# Fitting an antibody to nitrogen regulatory protein P-II

The surface this antibody Fv covers on nitrogen regulatory protein P-II is made of two helical stretches and their adjoining loops. It mixes arginines and acidic side chains with small residues such as glycine and alanine.

Target sequence: MQGYKLIAAIVPKGAAGRVMDAAREAGAEGGTILMARGTGVHEARRFFGITISSERELIVILTEQEKREAILDAVVRAGRLDEPARGIAFVLAVEEVTGIVHREEG

Starting antibody: VH: EVKLEESGGGLVQPGGSMKLSCAASGFLEDLLFLDWVRQSPEKGLEWVAEIILGEDSSAIHYAESVKGRFTVSRDDSKSSVYLQMNSLRAEDTGIYYCSGDAYDYWGQGTLVTVSA VL: QVVLTQSPGIMSASPGEKVTITCSASSSVSYMYWFQQKPGTSPKLWIYSTSKLISGVPARFRGSGSGTSYSLTISRMEAEDAATYYCQQANNGLNTFGGGTKLEIK

Predicted structure:
């Protein structure tokens, strides 16, 4: 039984390529990088406990459940996301997905 | 595999200047983070500065104790990061390491002695 | 800034003894890194994300803790474990290390 997870990581500007490289080495088959910045107008406003007031990059990676732990660990390590205020990573369950191209079994 | 080598340390008088180099034996583009960490018998390990080596940009942060006196720069053509140290003080004495990515790679260190 | 206080500063242990090194933070932090350093060599990251061992670190090492209290434990001391251990964290981009614990073999 295969489930899919969406790994999301908010990283510093310029970091997404290298973090995505680490994710691929850990088994990610691809991901999408989006430009992001904070939309809050006051310093007291935060997104998940971090300030998104400067340019950031959002990485989203769709992955099979069995690869999730390794990919998330690689993303957190490469982005140094344990360190507060550097970024955040989180995982969402995927209820339904279409358009996945299954690799032919050899 | 990235290998790091620090150089440029030596003896300097208080108020003097010195420039350290961290040469990456691979490509600097294979690193995302590079940190300068120093070590002395009195203070142990002390973080000095970081540079985030973005593809088209760099973000640089400094420890409060060195802000305004130290400057980090990069030269991609030489696969090197530099630490320019000005207005040196006795408390800046120590072994200076560069460390790559999430502390995955470390150089051997270069000794800086600030003494009259 | 967060001050990390390690205890003890110096200790000795016989082969086979359990060793516990503590790291106390002046305010709450969400993680701890631990470094090992042997004389004449550079520091090595040993434990990251509080409890995760770097590849190649023996399973006898354990990291634990939360909030302001963190520890590194060696279940059975071995001669090769003699080294100085440092805890480290970053808060709001300011990295700080503990003062170190020198662990000697009896």
């Amino acid at each position: 039984m295969q489930g899919y997870k969406l790994i999301a990581a908010i990283v510093p500007k310029g970091a997404a390529g290298r973090v995505m490289d680490a994710a691929r080495e850990a088994g990610a088959e691809g991901g999408t990088i989006l430009m992001a910045r904070g939309t809050g107008v006051h310093e007291a406003r935060r997104f998940f406990g971090i300030t998104i007031s400067s340019e950031r990059e959002l990485i989203v990676i769709l992955t099979e459940q069995e690869k999730r732990e390794a990919i998330l660990d690689a993303v957190v390590r490469a982005g140094r996301l344990d360190e507060p205020a550097r970024g955040i990573a989180f995982v969402l369950a995927v209820e339904e997905v279409t358009g996945i191209v299954h690799r032919e079994e050899g | 595999e990235v290998k790091l080598e620090e150089s440029g340390g030596g003896l300097v008088q208080p108020g003097g200047s010195m420039k350290l180099s961290c040469a990456a034996s691979g490509f600097l583009e294979d690193l995302l983070f590079l940190d300068w960490v120093r070590q002395s018998p009195e203070k142990g390990l002390e973080w000095v500065a970081e540079i985030i080596l973005g593809e088209d940009s760099s973000a640089i942060h400094y420890a409060e104790s060195v802000k305004g006196r130290f400057t980090v720069s990069r030269d991609d053509s030489k696969s090197s990061v530099y630490l320019q140290m000005n207005s040196l003080r006795a408390e800046d004495t120590g072994i200076y390491y560069c460390s790559g990515d999430a502390y995955d790679y470390w150089g051997q260190g270069t000794l800086v002695t600030v003494s009259a | 800034q967060v001050v990390l206080t390690q205890s003890p500063g110096i200790m000795s242990a016989s082969p086979g003894e359990k060793v516990t090194i503590t790291c106390s933070a002046s305010s709450s932090v969400s993680y701890m890194y631990w470094f090992q350093q042997k004389p004449g060599t550079s520091p090595k990251l040993w434990i990251y994300s509080t409890s995760k061992l770097i590849s190649g670190v023996p399973a006898r090492f354990r990291g634990s803790g939360s909030g302001t209290s963190y520890s590194l434990t060696i279940s059975r001391m071995e001669a090769e474990d003699a080294a100085t251990y440092y805890c480290q964290q970053a808060n709001n981009g300011l990295n700080t290390f503990g003062g170190g614990t020198k662990l000697e073999i009896k």

Every structure and verdict here comes from computation, with no experimental measurement behind it. A script picks the replacements, and each mutant is built on and compared with the best design so far, the current lead. H: and L: mark the antibody's heavy and light chains, target residues have no prefix, and numbering runs sequentially along each chain.

## 1. H:Y103F/L:N92L

H:Y103 lies against R80 and hydrogen-bonds to it, while L:N92 only grazes P84 and A85. The mutant scores about level with the starting design, which stays the lead.

H:F103 keeps little contact with R80, but L:L92 meets A85 and forms a backbone hydrogen bond with P84. Loss and gain may cancel.

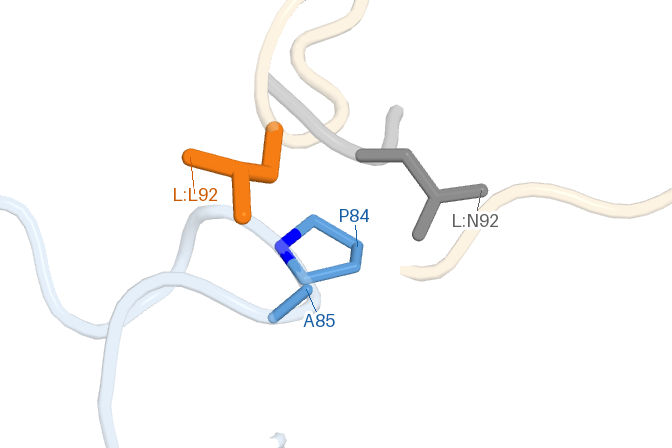
L:N92L beside P84 and A85, with the old side chain gray, the new one orange and target residues blue. These views use one predicted model apiece and draw its polar contacts as dashes; the text follows the consensus of the predictions, so the two can differ.

## 2. L:Y48L

The framework residue L:Y48 rests against D73 and R77, hydrogen-bonding to D73. Leucine is predicted to be very harmful and is dropped.

The mutant cannot be placed reliably on the target. Leucine lacks both the reach and the hydroxyl of tyrosine, which plausibly matters beside two charged residues.

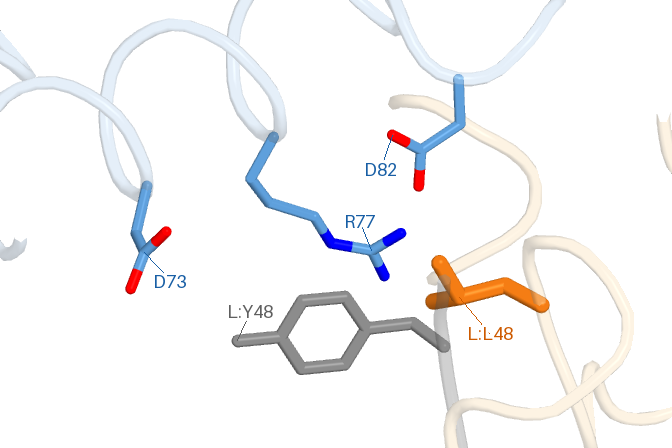
L:Y48L with D73, R77 and D82.

## 3. H:E29S/H:F33Y

The backbone of H:E29 hydrogen-bonds to R18, and H:F33 sits against G79, R80 and R86. Together the replacements are predicted to be harmless but no improvement, so the lead stands.

H:Y33 preserves the ring's contacts and adds a hydrogen bond to the G79 backbone. H:S29 only brushes R18, perhaps offsetting that gain.

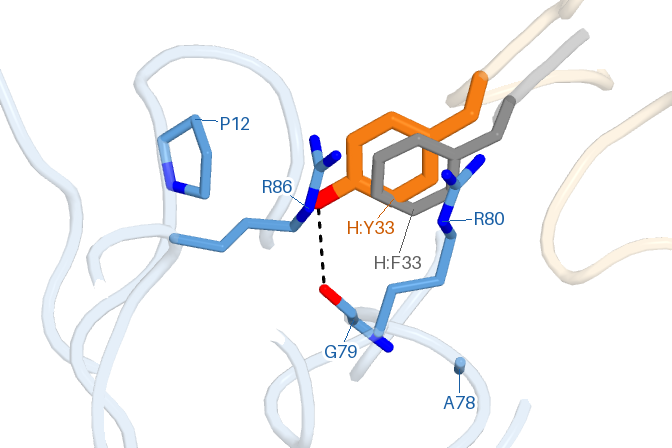
H:F33Y among G79, R80 and R86.

## 4. H:G54S/H:Y103E

H:G54 makes faint contact with G14, and H:Y103 holds R80. This mutant scores far below the current lead.

No dependable model of the complex emerges. Glutamate may be a poor substitute for a ring lying against R80, despite its complementary charge, but the serine could also be responsible.

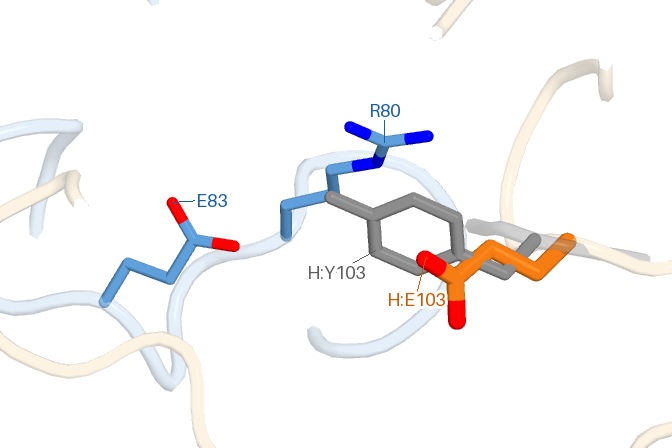
H:Y103E with R80 and E83.

## 5. H:F33L

Leucine replaces the ring that covers G79, R80 and R86. The change is expected to hurt badly and is discarded.

The mutant's binding geometry is uncertain. Since tyrosine is tolerated here in mutant 3, the site probably needs a flat aromatic face, which suits arginine side chains and glycine's exposed backbone.

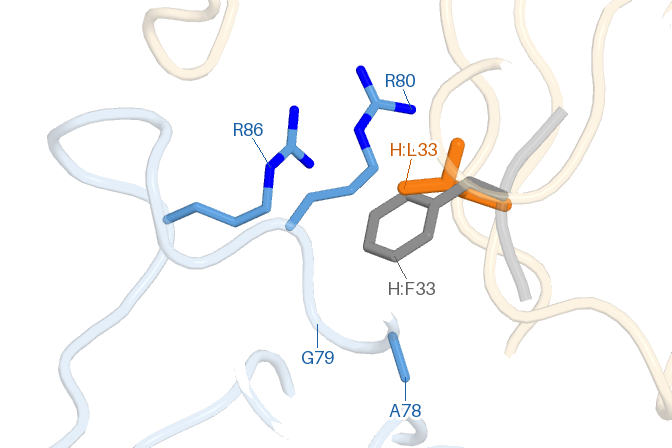
H:F33L laid onto the lead's pose, near G79, R80 and R86.

## 6. H:G54L

With no side chain, H:G54 in CDR-H2 hardly reaches G14. Leucine is predicted to stabilize the complex greatly, and this mutant becomes the current lead.

H:L54 settles against G14 and A15, while neighboring H:E55 now contacts G14 and hydrogen-bonds to it backbone to backbone. These small target residues probably leave room for a nonpolar side chain to lie close. The gain comes despite a lost salt bridge between H:E50 and R80.

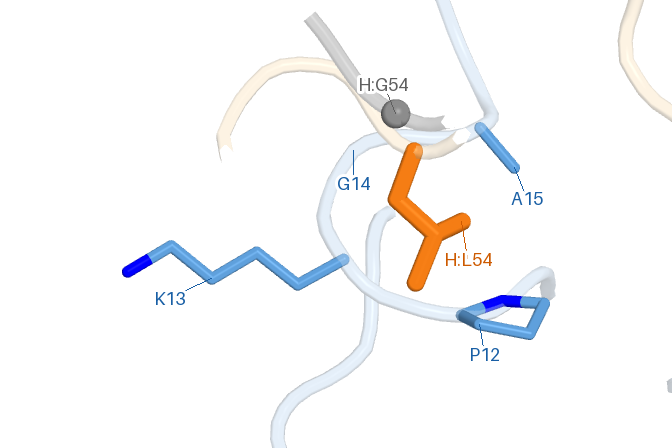
H:G54L beside P12, K13, G14 and A15.

## 7. H:L54T/L:Y31V

In the new lead, H:L54 covers G14 and A15, and L:Y31 lies against E83 and P84. The double mutant scores below that lead.

H:T54 keeps G14 but loses A15, H:E55 lets go of G14, and L:V31 touches D82 instead of E83 and P84. Both side chains shrink, so reduced coverage at either site could be the cause.

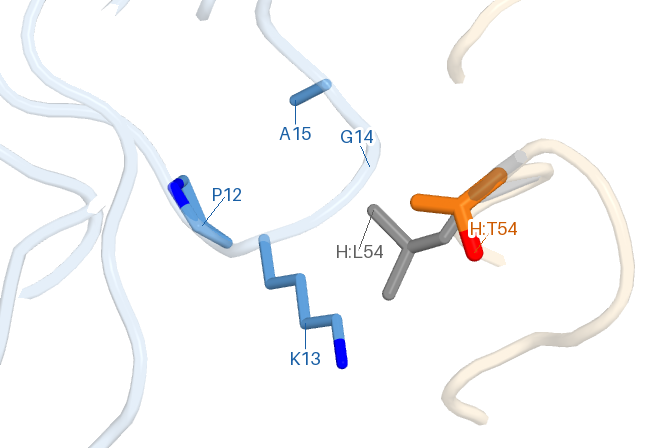
H:L54T with the stretch from P12 to A15.

## 8. H:D104F

H:D104 in CDR-H3 forms a salt bridge with R77. Phenylalanine is predicted to destabilize the complex severely and is not kept.

The ring still rests on R77 but cannot balance its charge, and H:Y103 loses its hold on R80. H:D101 picks up a salt bridge to R77, apparently without making up the difference.

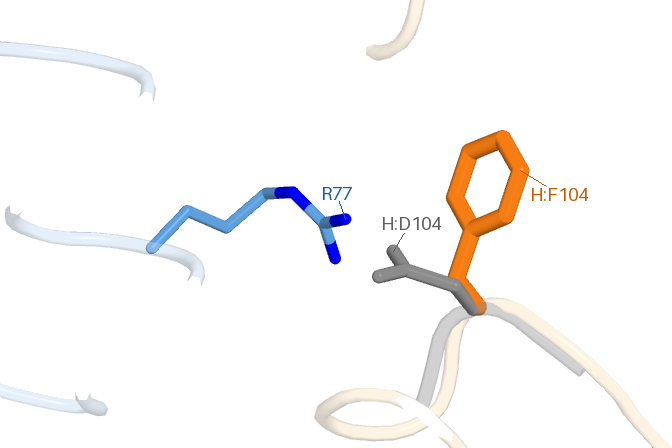
H:D104F next to R77.

## 9. H:L54K

Lysine takes the place of the leucine lying on G14 and A15. The result scores far below the current lead.

H:K54 merely skims P12 and K13, and CDR-H3 loses contacts with R80. The likely cost is the missing nonpolar fit, perhaps compounded by bringing a positive charge near K13.

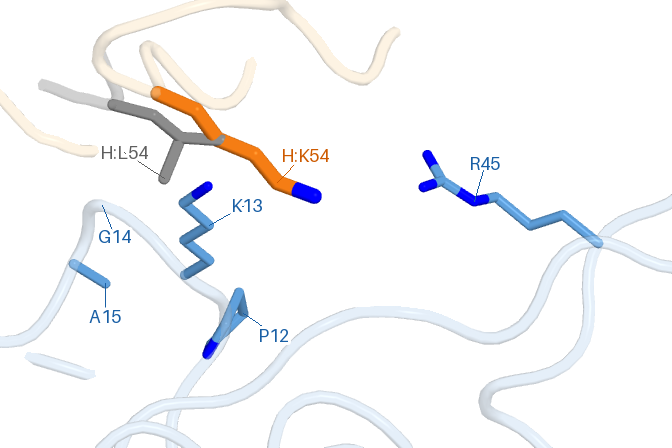
H:L54K with P12, K13, G14, A15 and R45.

## 10. L:Y31K/L:S49T

L:Y31 leans on E83 and P84, and L:S49 hydrogen-bonds to D82. This pair is expected to hurt, so the lead is unchanged.

L:K31 touches D82 without forming a salt bridge, and L:T49 loses the hydrogen bond. Either replacement could be at fault, as could H:E50 moving close to the like-charged E83.

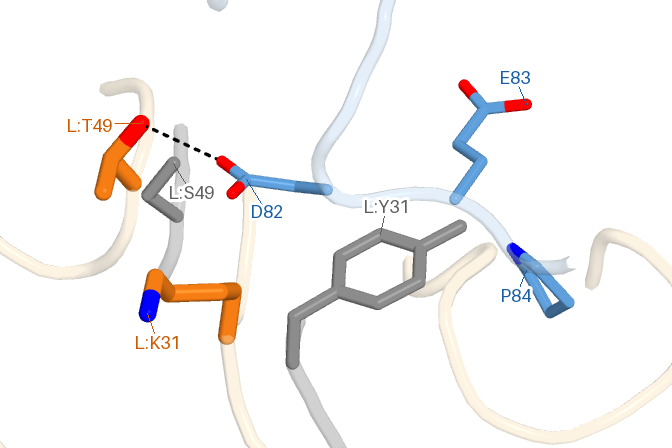
L:Y31K/L:S49T along D82, E83 and P84.

## 11. L:Y48R

L:Y48 hydrogen-bonds to D73 and lies against R77. Arginine is predicted to be harmful and is set aside.

L:R48 makes salt bridges with D73 and D82, but it also presses its positive charge against R77. That repulsion, along with H:Y103 leaving R80, may outweigh the new pairings.

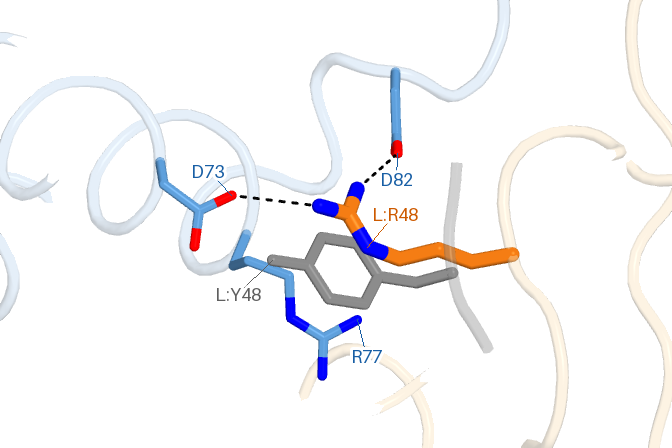
L:Y48R among D73, R77 and D82.

## 12. L:S49R

The small L:S49 hydrogen-bonds to D82. With arginine there, the design scores below the current lead.

L:R49 does form a salt bridge with D82, but L:Y31 loses E83 and P84, and H:E50 approaches E83. The bulkier side chain seems to disturb the fit around this acidic loop.

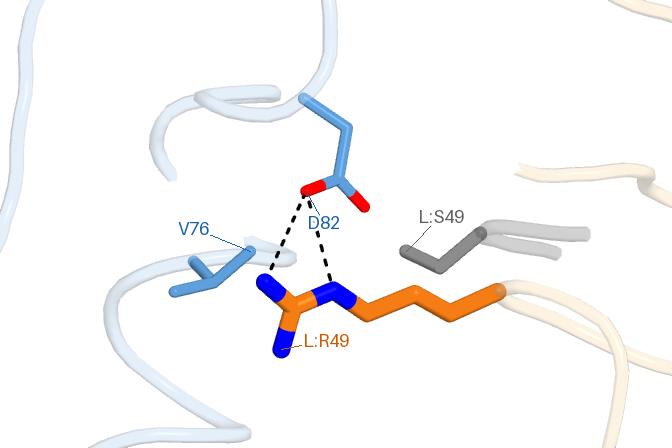
L:S49R with V76 and D82.

## 13. H:D104L/L:I54V

Both positions face R77: H:D104 pairs with its charge, while L:I54 just brushes it. The replacements are predicted to destabilize the complex, and neither is kept.

H:L104 scarcely reaches R77, and L:V54 has no consistent target contact. As in mutant 8, H:D101 takes up R77 without rescuing the design, which points toward the missing aspartate as the cause.

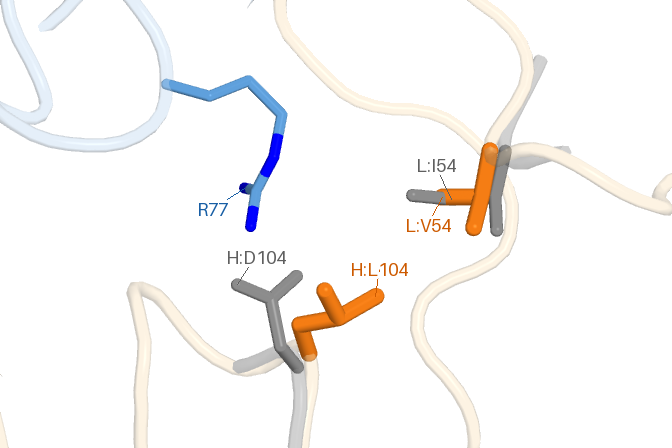
H:D104L/L:I54V around R77.

## 14. H:D101H

H:D101 has only a glancing contact with R80. Histidine is expected to make little difference, and the lead stays.

H:H101 nestles against R77 and A78, and its backbone hydrogen-bonds to R80. Meanwhile R80 loses its contact with H:A102 and its hydrogen bond with H:Y103, suggesting an even trade.

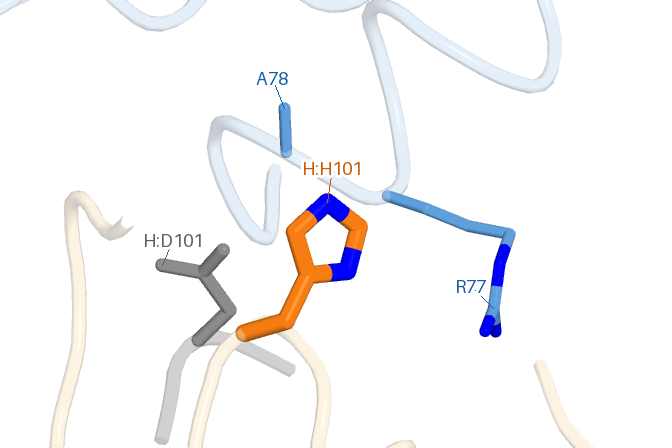
H:D101H beside R77 and A78.

## 15. H:D30S/H:E55D

H:D30 lightly touches R18, while H:E55 rests on G14 and shares a backbone hydrogen bond with it. The pair is predicted to be helpful, and both replacements join the lead.

H:D55 keeps the G14 contacts and adds a salt bridge to R18, which also swaps a backbone hydrogen bond from H:E29 to H:L53. H:S30 remains peripheral. The shorter acid may position its charge better, though neither replacement is tested alone.

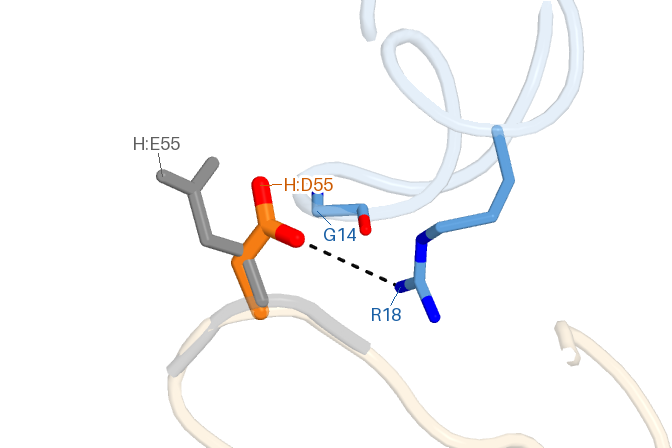
H:E55D with G14 and R18.

## The final design

The best design is mutant 15, which carries H:D30S/H:G54L/H:E55D. It scores far above the start, and its interface is modelled with confidence.

Final sequences: VH: EVKLEESGGGLVQPGGSMKLSCAASGFLESLLFLDWVRQSPEKGLEWVAEIILLDDSSAIHYAESVKGRFTVSRDDSKSSVYLQMNSLRAEDTGIYYCSGDAYDYWGQGTLVTVSA VL: QVVLTQSPGIMSASPGEKVTITCSASSSVSYMYWFQQKPGTSPKLWIYSTSKLISGVPARFRGSGSGTSYSLTISRMEAEDAATYYCQQANNGLNTFGGGTKLEIK

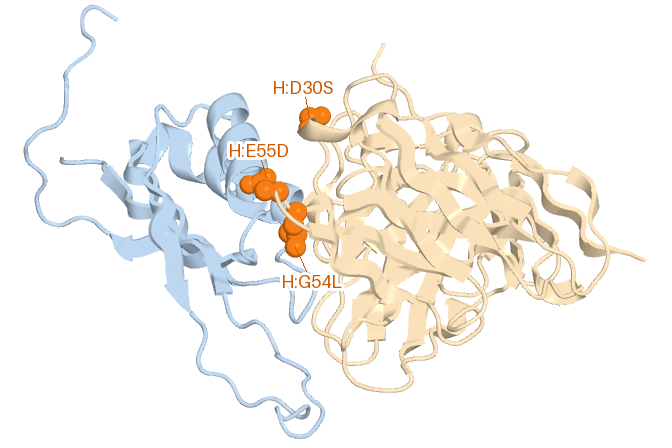
The final complex, with the target pale blue, the antibody pale orange and the side chains of H:D30S/H:G54L/H:E55D as orange spheres.

## What this target wants

The predictions favor a nonpolar side chain over G14 and A15, where H:L54 gives the largest gain. Nearby, they favor H:D55 pairing with R18, at least alongside H:S30.

The other arginines are best met by acids and aromatic rings. In the final model, H:D104 pairs with R77, H:D35 with R80 and H:E50 with R86, though the last two acids are never varied. H:F33 lies against R80 and R86, with tyrosine apparently acceptable there, and H:Y103 adds another ring on R80.

On the light chain, the favored residues are L:Y48 across D73 and R77, the small hydroxyl of L:S49 at D82, and probably the ring of L:Y31 over E83 and P84.

The predictions argue against leucine in place of H:F33 or L:Y48, nonpolar substitutes for H:D104, and positive charge in place of H:L54, L:Y48 or L:S49. A new salt bridge does not by itself improve predicted binding, so weigh it against the neighboring charges and the contacts it displaces.